# Shaping a minibinder against a SecDF head subdomain

The target is a SecDF P1 head subdomain domain-containing protein from Myxococcia: MSPRFRSFALRLVSTNPKAQRFSSWESGEIFPLSSRILLSGRHLREVRLLPDVRTGRPLIHLALRAGAKRRFALMTRRHKGRILAIVVGGKVVLAAPIYAQITSGILRIRLQKTQHIRRVYALITGR

The starting binder has 64 residues: MTREEIYQEAEDLFFDFTGDPSKLSEKEKKEIFKEYLTYLMKKEGVKFSKKEIDEYFKKFLDTL

A model of the two together, with the target as the first chain:
């Protein structure tokens, strides 16, 4: 039985000023996001809450399923220079420009507040 | 944000959004790191000199 992950989406920041607006978990920023969901929880193979080796603070390790890994690599090449947003529970956990093609199928989530990263983890894993 | 905090965030963004830095040349790592640092400098309204950027990149390489 494959694990089920939820409440997770990748979207690009939209250039359309009328795009749906999403608030952030921590920054107070509001992002207009494309309606296209590039990847969702169904594309995740593994979600782990791990200590950051540099700080000891928890981070979330996300691994994509094999088919999604290739799709994500193509997407990050095509959309280089665009801002990619990770959305969990309808709010942005991270938005940053794509400056390299991502071929590893690995993404990481960091948040400043421990209660936020634990809540985000719970939302993705259904726990 | 302090200069050190901006550096730390640039390092975090690089690590989180590059995946596997072992597959990148030093030149590619430098370009990507500088892009994230520049992005954050603009976002925070802070400027680093070229010398400061080069020094922070050397520090960054030591963490990889």
């Amino acid at each position: 039985m494959s694990p089920r992950f939820r409440s997770f989406a990748l979207r690009l920041v939209s250039t359309n000023p009328k795009a749906q607006r999403f608030s952030s978990w921590e920054s107070g920023e509001i992002f207009p996001l494309s309606s296209r969901i590039l990847l969702s929880g169904r594309h995740l193979r593994e979600v782990r809450l791990l200590p950051d080796v540099r700080t000891g603070r928890p981070l979330i390790h996300l691994a994509l399923r094999a088919g999604a890994k290739r799709r994500f690599a193509l997407m990050t090449r095509r959309h280089k220079g665009r801002i990619l947003a990770i959305v969990v529970g309808g709010k942005v956990v991270l938005a940053a420009p794509i400056y390299a093609q991502i071929t590893s199928g690995i993404l990481r989530i960091r948040l400043q507040k421990t209660q936020h990263i634990r809540r985000v983890y719970a939302l993705i894993t259904g726990r | 944000m302090t200069r050190e905090e901006i550096y730390q965030e640039a390092e975090d963004l690089f690590f989180d959004f590059t995946g596997d830095p072992s597959k990148l040349s030093e030149k590619e790592k430098k370009e990507i790191f500088k892009e994230y640092l520049t992005y954050l400098m603009k976002k925070e309204g802070v400027k680093f000199s070229k010398k400061e950027i080069d020094e922070y990149f050397k520090k960054f390489l030591d963490t990889l």

The site on the target combines hydrophobic strand residues, including L84, L94, A96 and P97, with loop residue Y99 and three arginines: R54, R108 and R110. The binder's first helix meets the arginines and the hydrophobic patch, while its second lies along target P97 to A100.

All structures and binding effects here are model predictions, and none is an experimental finding. Each variant is built on the best design so far, called the incumbent, and compared with it.

1. What does Q8E do in the binder's first helix? Prediction: the modelled interaction gets weaker. Q8 only grazes target R54, and E8 finds no lasting partner. A negative charge near an arginine looks attractive, but no salt bridge forms. The starting design stays.

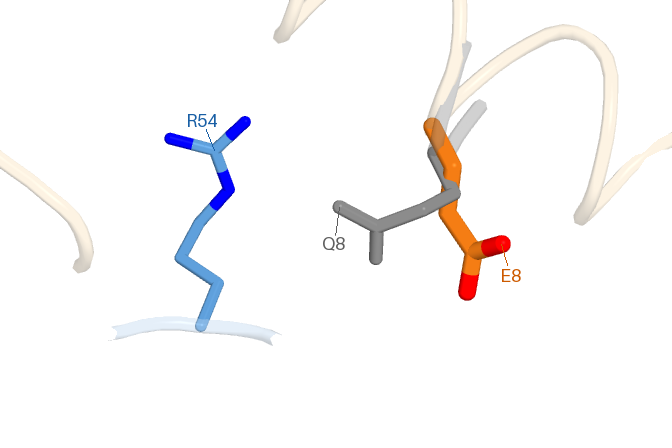
Q8E beside target R54, with the old side chain gray, the new one orange and target residues blue. Only one of the repeated predictions is pictured each time, with dashes for its possible hydrogen bonds; the discussion ignores those that don't recur across predictions.

2. How does Y39F fare in the second helix? Prediction: it comes out behind and is dropped. Y39 rests against target P97, and F39 touches both P97 and A96. Elsewhere, binder D16 stops packing against target R110. The ring remains engaged, so the cost of removing its hydroxyl has no obvious local explanation.

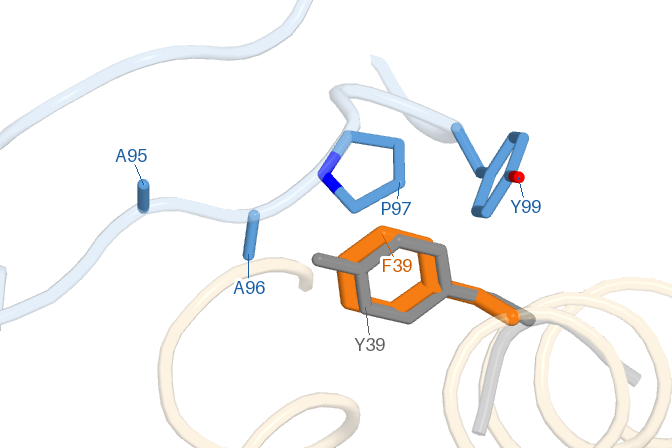
Y39F with target A95, A96, P97 and Y99.

3. What happens with E35Q and Y36V together? Prediction: affinity decreases sharply, and the incumbent stands. The variant cannot be placed reliably on the target. Originally both residues lean on target Y99, and Y36 also covers target P97 and hydrogen-bonds to its backbone. Valine lacks the reach and the hydroxyl for that job, a plausible cause, though the pair leaves blame unsettled.

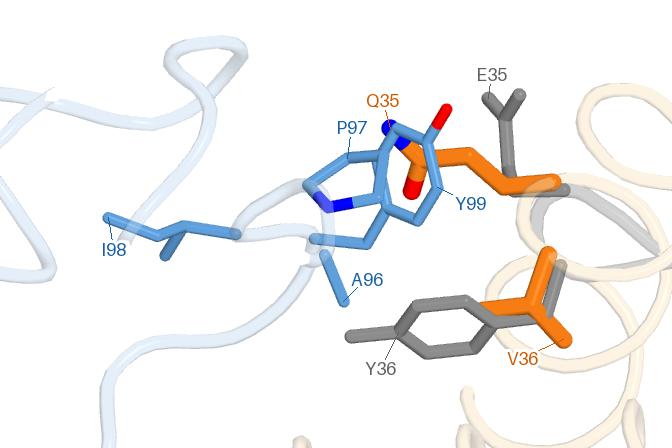
Y36V and E35Q laid onto the earlier design's pose, with target A96, P97, I98 and Y99.

4. What about D20F, in the loop after the first helix, with E35P? Prediction: the pair is harmful and is discarded. F20 settles against target S104, which D20 only brushed, and P35 still touches target Y99. The contacts show no clear loss, but proline may strain the second helix.

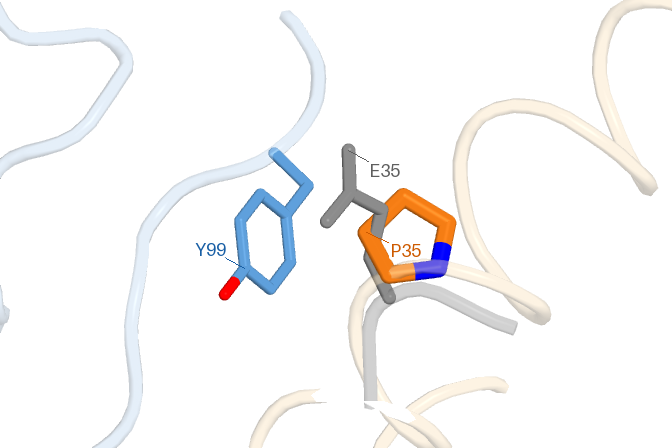
E35P beside target Y99.

5. How do F17I and G19E, in the first helix and the following loop, compare with the incumbent? Prediction: affinity is about level, so neither is adopted. F17 lies against target L84, L94 and A96, whereas I17 keeps A96 and picks up L107. E19 adds hydrogen bonds to target T103, and binder D16 gains a backbone bond with target R108. These gains may offset the lost aromatic packing.

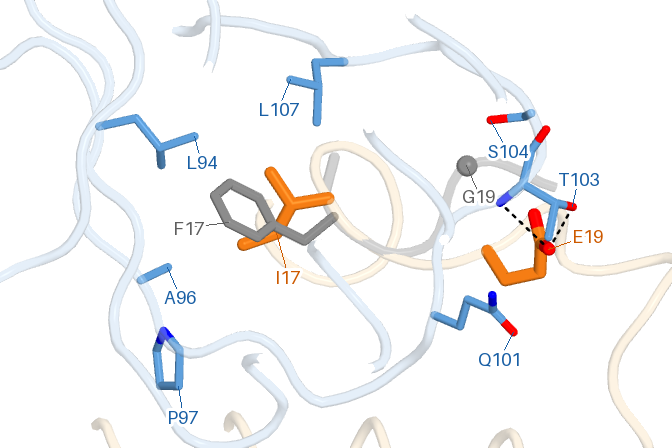
F17I and G19E with target L94, A96, P97, Q101, T103, S104 and L107.

6. What follows from combining F17W and Y39I? Prediction: the modelled interaction gets much weaker, and both are dropped. No dependable binding arrangement emerges. Tryptophan may be too bulky for the hydrophobic patch that F17 occupies, or branched isoleucine may be a poor replacement for the ring against target P97.

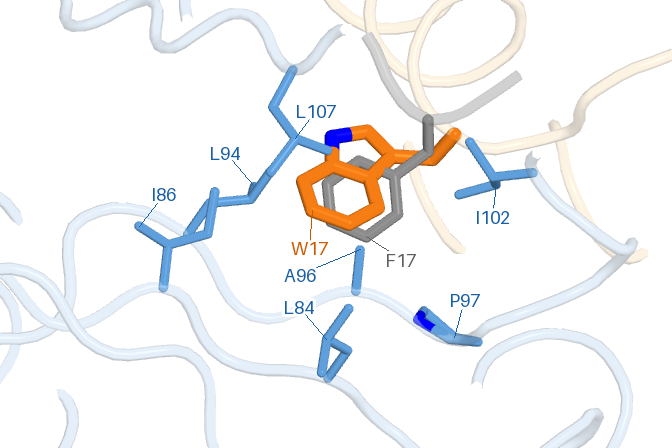
F17W with target L84, I86, L94, A96, P97, I102 and L107.

7. Does F15M, in the first helix, change anything? Prediction: it is harmless but offers no advantage, so F15 stays. Both residues hydrogen-bond to target R108 through their backbone, which probably explains the tolerance. Binder E11, D12 and D16 each lose an arginine contact without an evident overall cost.

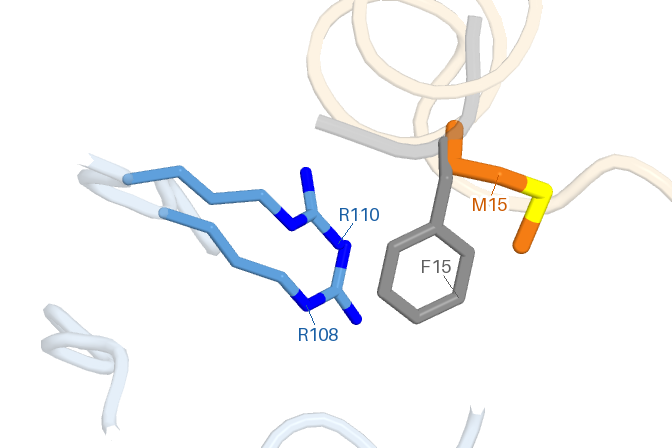
F15M near target R108 and R110.

8. What is the effect of F15W with Y36W? Prediction: the variant falls far behind and is set aside. Its position on the target is uncertain. Since position 15 binds through its backbone, suspicion leans toward W36, which lacks the tyrosine hydroxyl suited to bonding with target P97. Extra bulk at either position could also be responsible.

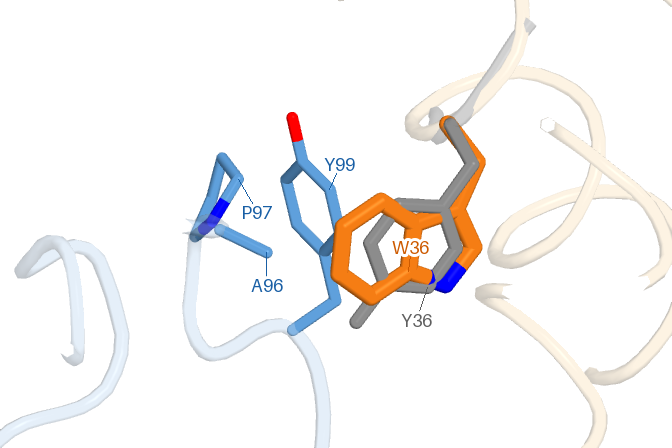
Y36W with target A96, P97 and Y99.

9. How does the first helix take E11Q and D16Y? Prediction: affinity decreases, leaving the starting design in place. The substitutions remove the charges behind two salt bridges, binder E11 to target R54 and binder D16 to target R110. With no trustworthy model of the complex, lost charge cannot be separated from the added bulk of tyrosine.

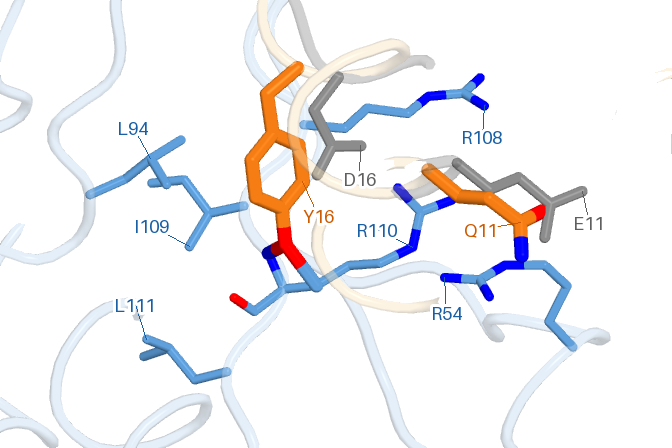
D16Y and E11Q with target R54, L94, R108, I109, R110 and L111.

10. And E11H with D16A, at the same positions? Prediction: the modelled interaction gets stronger, making this the new incumbent. H11 replaces the salt bridge to target R54 with a hydrogen bond, and binder Q8 bonds to R54 too. A16 gives up the R110 bridge but packs against target L94. Binder residues 15 and 16 now pair backbone to backbone with target R108, and F17 reaches target I86. A small residue at 16 may let the helix sit closer, though neither substitution is tested alone. Those two salt bridges appear dispensable.

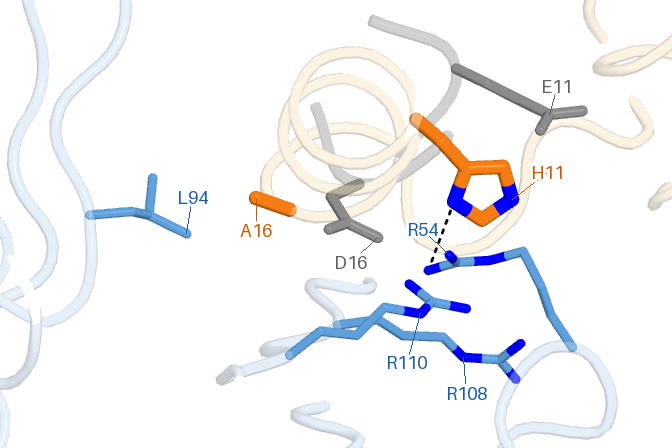
D16A and E11H with target R54, L94, R108 and R110.

11. What do D12G in the first helix and D20S in the loop do? Prediction: they are harmful, and neither is kept. Glycine loses the salt bridges from D12 to target R54 and R110, while S20 gives up packing on target I106. Binder A16 and F17 also lose target L94 and I86, respectively, despite new contacts nearby. Lost charge pairing and a more flexible helix could both contribute.

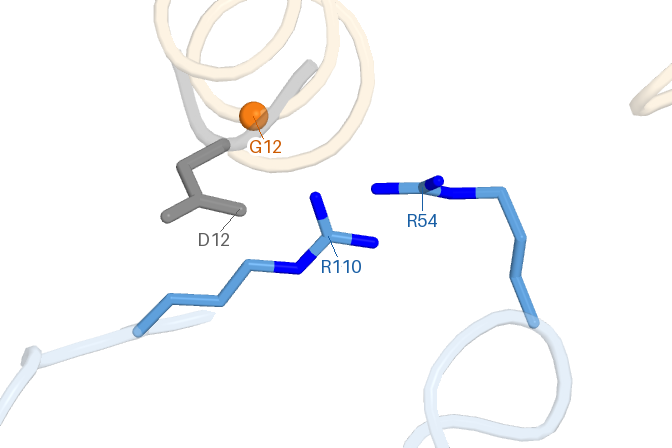
D12G with target R54 and R110.

12. Where does F17R leave the design? Prediction: far behind the incumbent, which stays. F17 nestles among target L84, I86, L94, A96 and I102. With arginine the binder adopts a different pose, and R17 touches target Q20 and F22 instead. This single substitution suggests that the hydrophobic pocket anchors the pose and accommodates charge poorly.

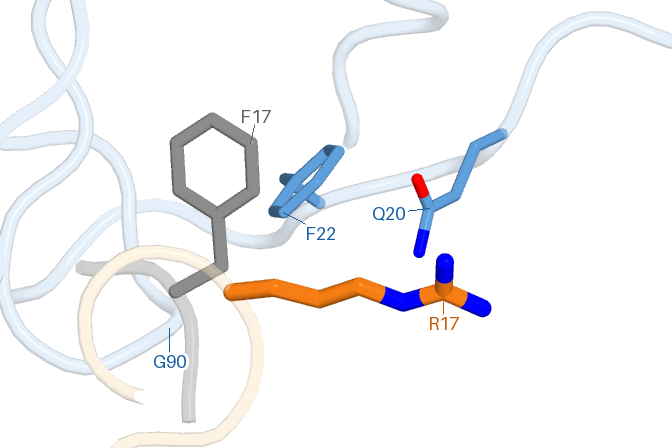
F17R with the old binder laid onto the new pose, showing target Q20, F22 and G90.

13. What does E35Q do by itself? Prediction: affinity increases, and the substitution is carried forward. Q35 lies against target Y99 just as E35 did, and binder Y39 now joins it there. A neutral amide may suit this aromatic surface better than a carboxylate. The result also points to Y36V as the likely problem in variant 3, although the background differs.

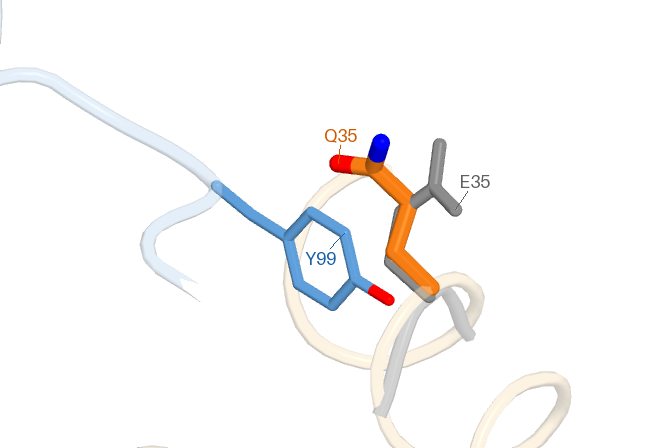
E35Q beside target Y99.

14. How do L13I in the first helix and T18N in the loop fare? Prediction: they come out ahead, and both join the incumbent. L13 touches target A96, while I13 spans A96 and L94. Position 18 remains at the fringe before and after, and binder T63, in the third helix, gains contact with target R54. Fuller hydrophobic packing by isoleucine is a plausible reason, but the two effects are not separated.

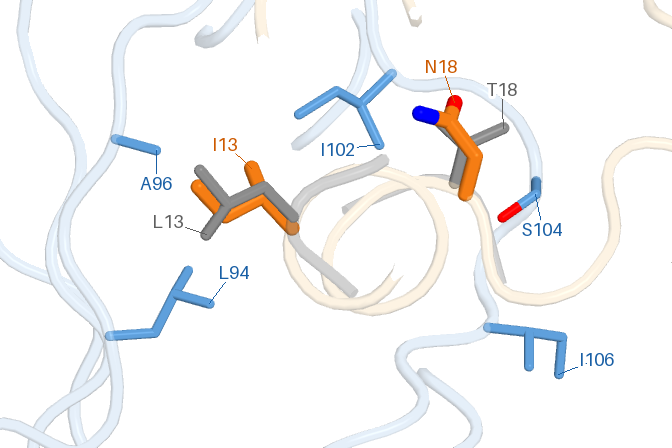
L13I and T18N with target L94, A96, I102, S104 and I106.

15. What comes of D12M with F17M? Prediction: the modelled interaction weakens greatly, so the incumbent holds. M12 still touches target R110 but cannot form the salt bridge with R54. M17 keeps target L84 and I102 and adds I98, yet loses I86, L94 and A96. Binder I13 also slips off target L94. A flexible chain probably fills the pocket less well than a ring, and the lost bridge may add to the cost.

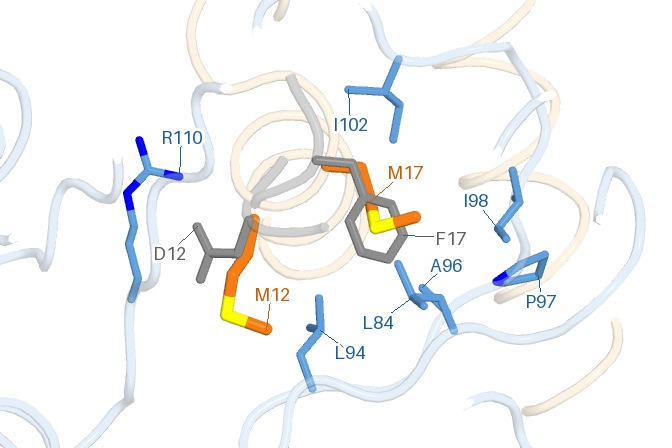
F17M and D12M with target L84, L94, A96, P97, I98, I102 and R110.

16. What happens with A16L and N18Q? Prediction: affinity decreases steeply, and neither is adopted. L16 keeps the backbone bond with target R108 and packs against target I86, L94 and I109, but binder F17 loses I86 and L94. Q18 only skims the surface, as N18 did. Leucine seems to take space that F17 needs, though a contribution from Q18 cannot be excluded.

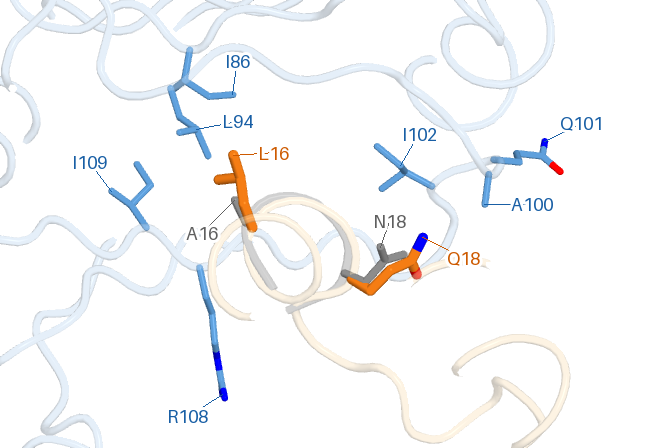
A16L and N18Q with target I86, L94, A100, Q101, I102, R108 and I109.

The best design is variant 14, which carries E11H, L13I, D16A, T18N and E35Q. Its interface is modelled with confidence, and its predicted binding is far stronger than that of the start.

Its sequence is: MTREEIYQEAHDIFFAFNGDPSKLSEKEKKEIFKQYLTYLMKKEGVKFSKKEIDEYFKKFLDTL

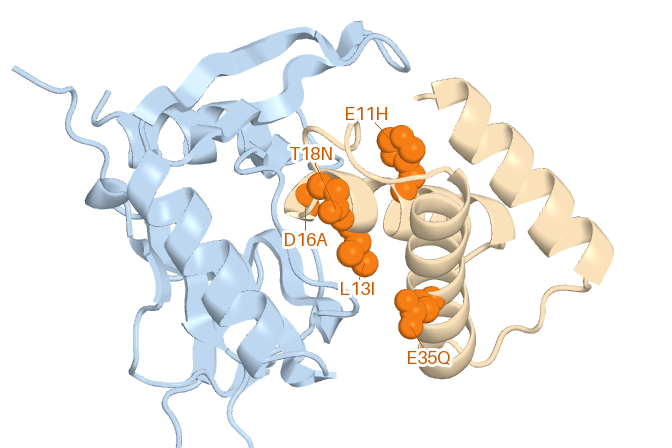
The final complex, with the target pale blue, the binder pale orange and side chains that differ from the start shown as orange spheres.

So what does this target want? The predictions favor phenylalanine at binder position 17, seated among target L84, I86, L94, A96 and I102. Beside it they favor isoleucine at 13 and a small alanine at 16, with the backbone of 15 and 16 paired to target R108. Target R54 is served by an acid at binder position 12 and hydrogen-bonding residues such as Q8 and H11. On the second helix, the favored arrangement is Y36 and Y39 over target P97 and Y99, with a neutral Q35 alongside.

The predictions argue against arginine at 17, glutamate at 8 and phenylalanine at 39. Evidence from paired substitutions also cautions against bulk at 16, tryptophan or methionine at 17, proline at 35, and replacing D12 or Y36.